Q: A loop glutamate, contacted through both its backbone and its side chain, stands out where a nanobody is modelled against TusB, a sulfur relay protein from Oceanospirillaceae.

The target sequence is MTLHVINKTPSNLPLYHRMLNGLSAGDGILLIEDAVYAGLSAHQALFEGLPIDIKLGALEADIQARGLTHRLSPTFTLVNDKAFVQLSCEHDKVVSWY

The starting nanobody is EVQLVESGGGLVQPGRSLTLSCAASGFTVSYNLMGWYRQAPGKQRELVALIRGLGTSYADSVKGRFTISRDNAKNSIYLQMNSLRPEDTALYYCAKANQIVGPRSEIIADYWGQGTQVTVSS

Here is the predicted structure of the unmutated complex.
């Protein structure tokens, strides 16, 4: 299982499409930094076709720093810093999409 | 207050069809992870179908026979059950679920309704 970490805004569609095309069954996506904007309802179309076994998370600290706590789509789960460290250690691979 | 109200259960003959409905209140179903579970007498509750966005998944025992769907305007989800078999006899629950993000991702139902009984017999 691979954890895909992305830090660019959803306006970088080629980067998002490359990440999405690289998904395998059971992988996770973690939005960090400016990528947390992709977790808002305006960008739900990017992710609405994904299989249910793809895990969707957004880093809580980055959501909070941008004042987005109440705007995150329920499609995404908040991931605190402790959980992020644990996820990074427990996945077979971590791939960055910067 | 989150509420889920199932309806549409009944007694049907094998091979027939039935549609279950679930009206939700206290939240919007549109992009929440929603599902149907069932519990047969003497058995543990088991996941039947899930929906999130456009994505769906089904238990192997119902693939090709059952279809989960959503009507955002009615804030409701449905389970179309075709080619019913006696082993589909169970109490069916609508659920609002959450995905636990991690290496061993799990889906946990946070809320469910009272259930609607489906009985399939001759």

How do the two meet?

A: Every structure and effect here is predicted, and none comes from measurement. Numbering runs sequentially along each chain, with no antibody scheme. That glutamate is the target's Glu48. In the binder's CDR1, Tyr31 hydrogen-bonds to it and to Gln44 and Thr75, while Asn32 rests on target Pro74. In CDR2, Leu50, Arg52 and Leu54 meet the target's stretch from Glu48 to Ile54. CDR3 lies against target strand residues Lys55 and Thr77. Each mutant is compared with the reference, the best design so far.

Q: What is the expected outcome of Asn32Gln together with Gly102Asn?

A: Probably improved binding, so this mutant becomes the reference. Gln32 only grazes target Pro74, where Asn32 packs against it. In CDR3, Gly102 hardly reaches target Leu87, whereas Asn102 makes a backbone hydrogen bond to target Lys55. That bond may help, but neither mutation can be credited alone.

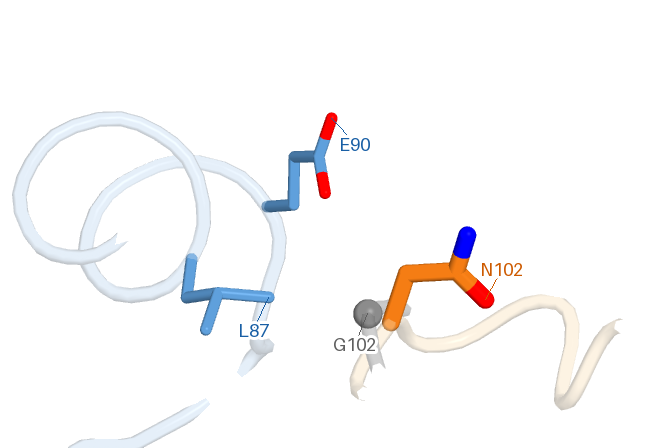
Gly102Asn near target Leu87 and Glu90, with the old side chain gray, the new one orange and target residues blue. Only one of the repeated predictions is pictured each time, with dashes for its possible hydrogen bonds; the text goes by what most predictions agree on, which may be fewer bonds.

Q: What does Arg52Asp do to binding?

A: It is predicted to weaken binding greatly. Arg52 lies against target Ile52 and hydrogen-bonds to the target backbone at Pro51, Ile52 and Ile54. The mutant has no reliable pose, plausibly because a short, negative aspartate cannot donate hydrogen bonds to backbone carbonyls.

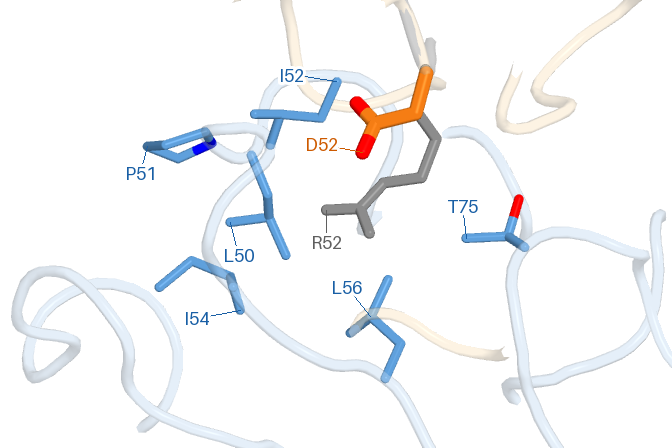
Arg52Asp laid onto the earlier design's pose, near target Pro51, Ile52 and Ile54.

Q: Assume Tyr31Trp is introduced. Is binding predicted to drop?

A: Yes, it is predicted to drop sharply. Tyr31 sits against target Gln44, with its backbone bonded to target Thr75. With tryptophan the binder cannot be placed with confidence, which suggests the larger ring fits poorly.

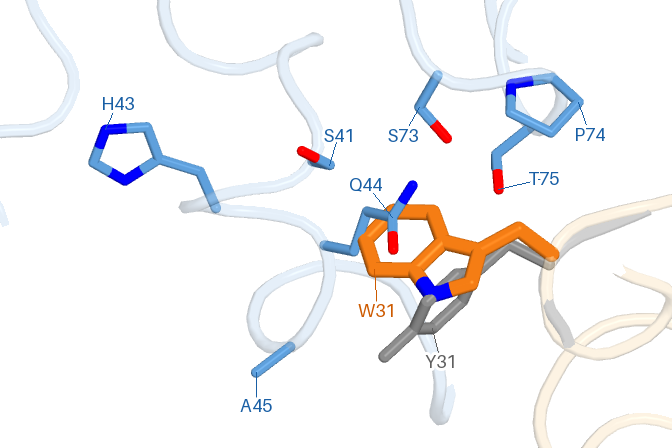
Tyr31Trp laid onto the earlier design's pose, near target Gln44, Pro74 and Thr75.

Q: I'm deciding whether to order Gln32Tyr. Does it bind better or worse than the reference?

A: Far worse, by prediction. Gln32 only brushes target Pro74, yet tyrosine leaves no dependable model of the complex. So light a contact explains little, though an aromatic ring may need more room than is available.

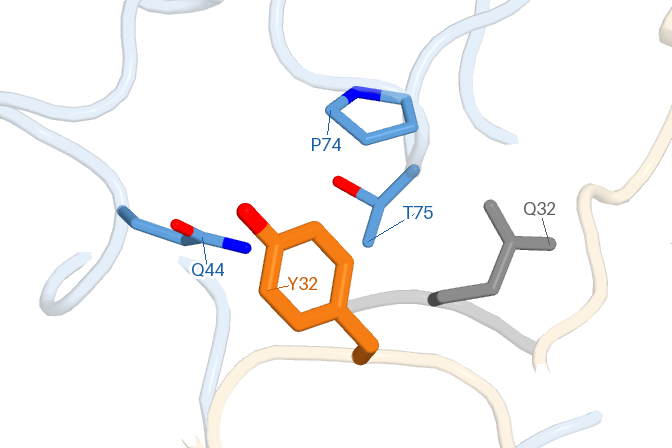
Gln32Tyr with target Gln44, Pro74 and Thr75.

Q: Could Leu50Tyr boost the binder's affinity?

A: No, it is expected to reduce binding severely. The binder's Leu50 makes a nonpolar contact with target Ile52, and the mutant's placement is uncertain. A bigger ring with a polar tip probably suits that contact less well.

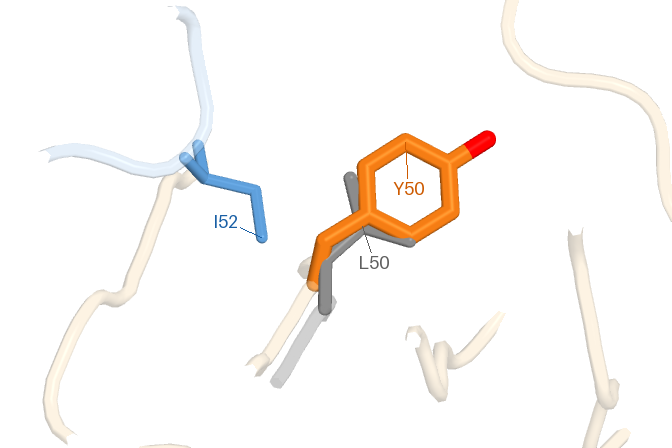
The binder's Leu50Tyr beside target Ile52.

Q: Does Arg52Lys bind more tightly or more loosely than the reference?

A: Much more loosely in the prediction, with no convincing pose. Lysine keeps the positive charge, so charge alone seems insufficient. Arginine's flat guanidinium group can bridge neighboring target carbonyls and lie against Ile52, a combination lysine's amine is unlikely to reproduce.

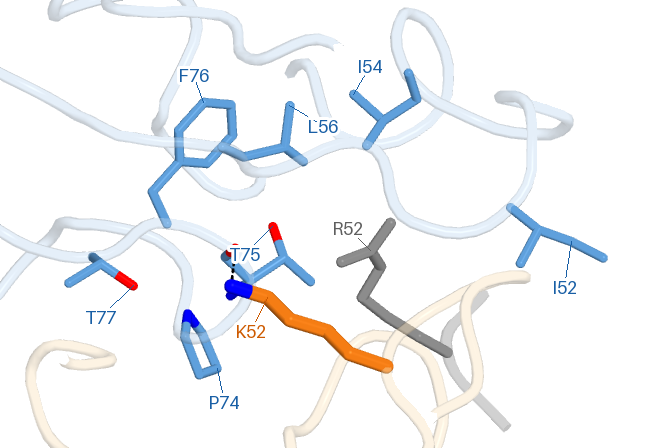
Arg52Lys with target Ile52, Ile54, Leu56 and Thr75.

Q: What outcome is expected from Tyr31Phe?

A: Probably diminished binding. Phe31 keeps the contact with target Gln44 and the backbone bond to Thr75, and also touches Glu48, so the contacts do not explain the loss. The missing hydroxyl may matter: Tyr31 hydrogen-bonds to Glu48 in the starting model, though not in the present reference.

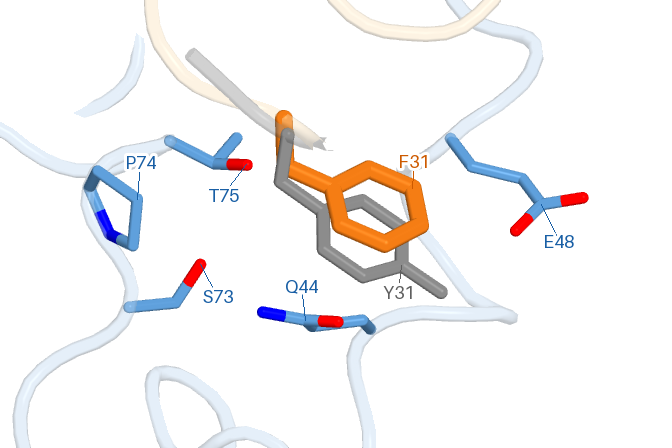
Tyr31Phe with target Gln44, Glu48 and Thr75.

Q: Suppose Gln32Asp is introduced. Is binding predicted to fall?

A: Yes, a steep fall is predicted. Glutamine's faint touch on target Pro74 gives way to a complex that cannot be modelled reliably. The position may tolerate a neutral amide much better than a negative charge.

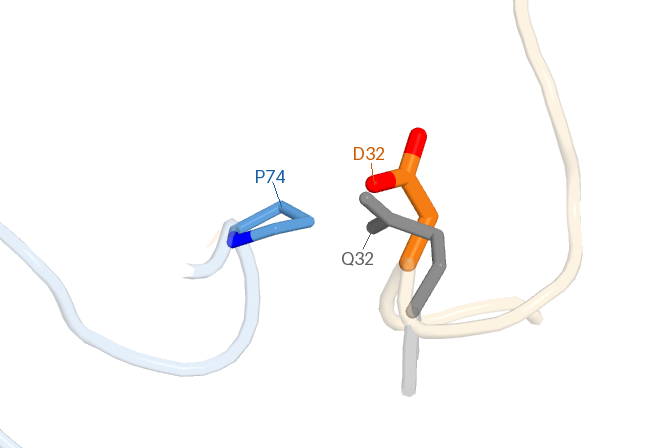
Gln32Asp beside target Pro74.

Q: If I order Arg52Tyr combined with Pro103Gly, should I expect better or worse binding?

A: Expect far worse binding. In the reference, Arg52 holds the target backbone, and Pro103 in CDR3 rests against target Glu90 and His91. The mutant has no trustworthy pose. Losing the guanidinium and loosening CDR3 could both hurt, but their shares cannot be separated.

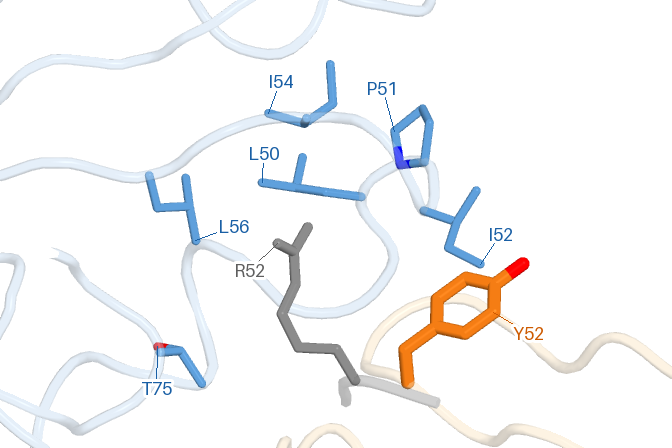
Arg52Tyr with target Pro51, Ile52 and Ile54.

Q: Could Leu54His together with Asn102Gly boost affinity?

A: No, the pair is predicted to reduce it. His54 keeps leucine's backbone pairing with target Glu48 and adds a hydrogen bond to it, but loses the contact with Gly49. Gly102 gives up the backbone bond to target Lys55 and only skims Leu87. Either mutation could be responsible.

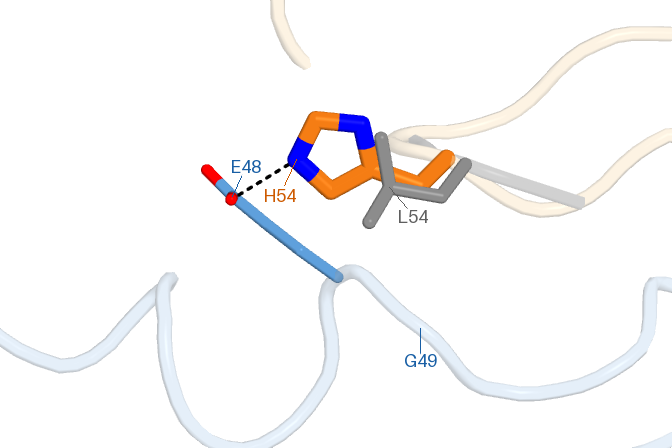
Leu54His with target Glu48 and Gly49.

Q: Does Leu54Lys bind more tightly or more loosely?

A: More tightly, by prediction, and it becomes the reference, keeping Gln32 and Asn102. Lys54 retains the backbone pairing and packing with target Glu48, and trades the Gly49 contact for a salt bridge to Glu48. Elsewhere, binder Tyr31 settles against Glu48 and binder Ser57 against target Ile52. Lysine probably suits this spot because its carbon chain can pack while its amine complements the acid.

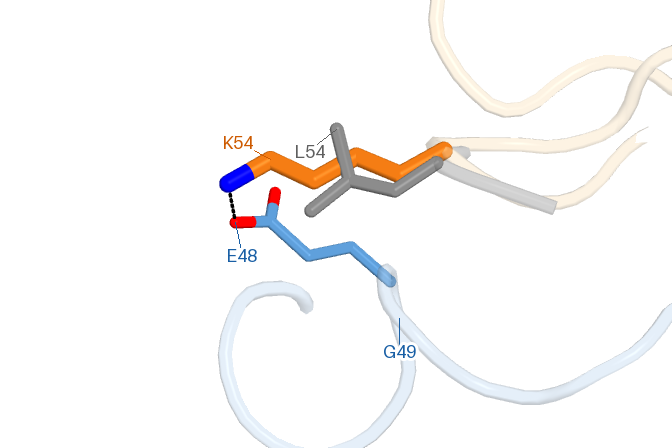
Leu54Lys with target Glu48 and Gly49.

Q: What does Gly53Arg do to binding?

A: It weakens computed binding drastically. Gly53, in CDR2, lies just within reach of target Glu48, and with arginine no clear binding mode emerges. Even near an acid, a positive side chain may lack room, or the loop may need glycine's backbone freedom.

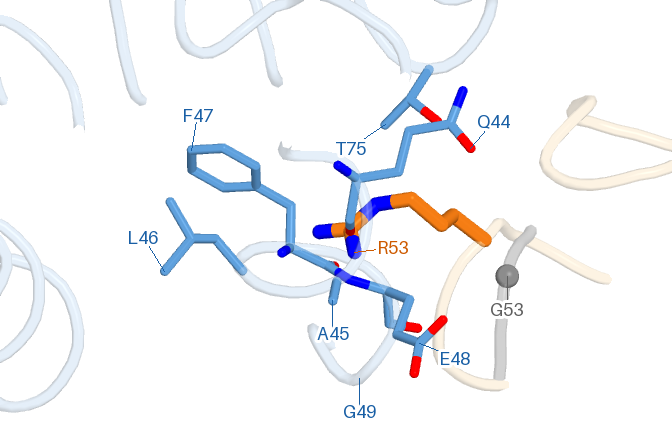
Gly53Arg laid onto the earlier design's pose, near target Gln44, Phe47, Glu48 and Gly49.

Q: With Gln32Met, is binding predicted to drop?

A: Yes, a large drop is predicted. Met32 packs more fully against target Pro74 than glutamine does. Binder Arg52 gains a hydrogen bond to the backbone of target Ile52, while Ser57 loses its contact there. These shifts hardly explain so large a loss, but the result fits a preference for an amide at position 32.

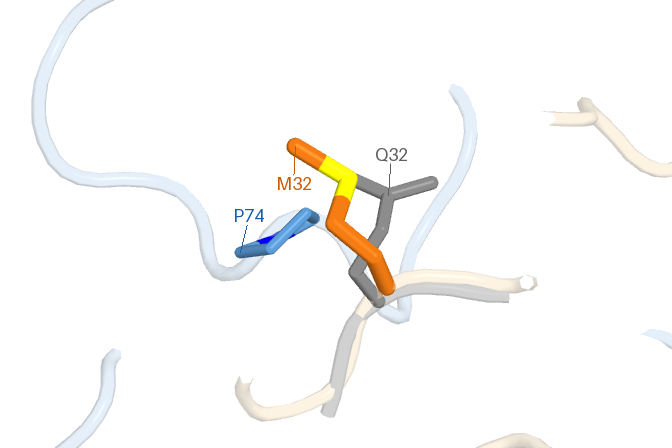
Gln32Met beside target Pro74.

Q: I'm considering Tyr31Thr. Is it better or worse than the reference?

A: Much worse in predicted binding. In this reference, Tyr31 lies against target Gln44 and Glu48, hydrogen-bonds to Glu48 and bonds through its backbone to Thr75. The mutant cannot be positioned reliably. Threonine has a hydroxyl too, but is probably too short to replace the ring.

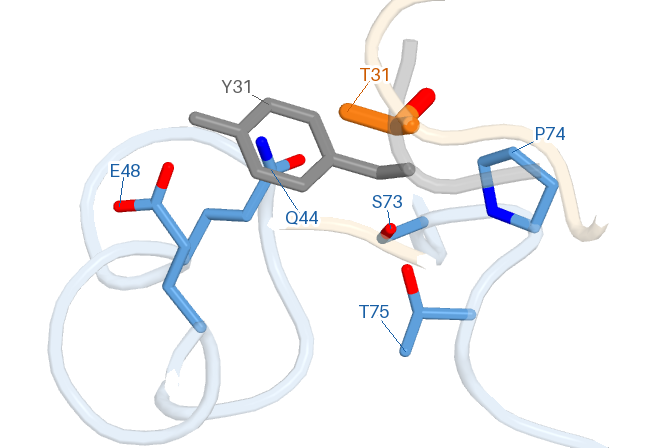
Tyr31Thr with target Gln44, Glu48 and Thr75.

Q: Could Asn102Asp strengthen binding?

A: No, it is expected to weaken it. In the current reference, Asn102 only brushes target Lys55, Leu87 and Glu90. Asp102 makes a backbone hydrogen bond to Lys55, but binder Tyr31 loses its bond and packing with target Glu48. Repulsion from Glu90 may also contribute, and the Lys55 bond is evidently no guarantee of a gain.

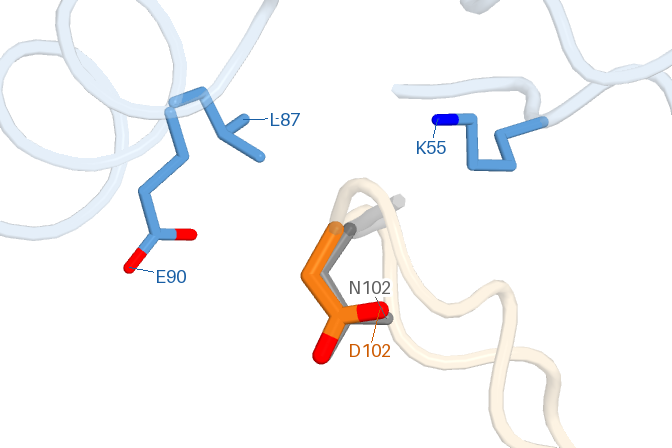
Asn102Asp with target Lys55, Leu87 and Glu90.

Q: Does Ile100Pro bind more tightly or more loosely than the reference?

A: More tightly in the prediction, so the mutation is kept. Either residue at this CDR3 position only grazes target Lys55, and the changes appear elsewhere. Binder Asn102 now packs against target Leu87 and hydrogen-bonds to Glu90, and Gln32 rests on target Pro74. In exchange, Tyr31 loses its hold on target Glu48, and Gln99 its bond to the backbone of target Ile52. Proline may act indirectly, by restricting CDR3 to a favorable shape.

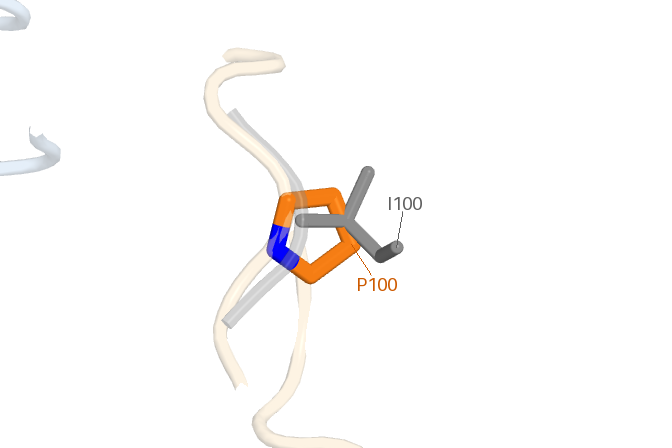
Ile100Pro, with no target residue close enough to be drawn.

Q: Which design comes out best overall?

A: The one carrying Asn32Gln, Leu54Lys, Ile100Pro and Gly102Asn. It is predicted to bind far better than the start, and its interface is modelled with confidence.

Its sequence is EVQLVESGGGLVQPGRSLTLSCAASGFTVSYQLMGWYRQAPGKQRELVALIRGKGTSYADSVKGRFTISRDNAKNSIYLQMNSLRPEDTALYYCAKANQPVNPRSEIIADYWGQGTQVTVSS

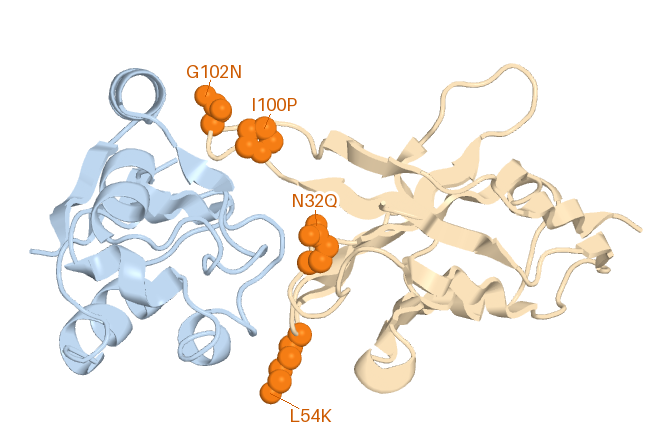
The whole final complex, with the target pale blue, the binder pale orange and the side chains that differ from the start as orange spheres.

Q: What does this target want from a binder?

A: In CDR2, the predictions favor Arg52 bonding to the target backbone at Pro51 and Ile54, Leu50 against target Ile52, a glycine at 53, and Lys54 paired with target Glu48. In CDR1, they favor Tyr31, with both ring and hydroxyl, beside target Gln44, and a neutral amide at 32 next to target Pro74.

In CDR3, they favor proline at 100, apparently for shape, and a neutral Asn102 against the target's helical Leu87 and Glu90. Around these, Gln99 meets target Lys55 and Thr77, Val101 meets Leu87, and Pro103 and Arg104 reach Met1, though no mutant isolates their contributions.

The predictions argue against acids at binder positions 32, 52 and 102, against added bulk at 31, 32, 50 and 53, and even against the mild-looking swaps Arg52Lys, Tyr31Phe and Gln32Met.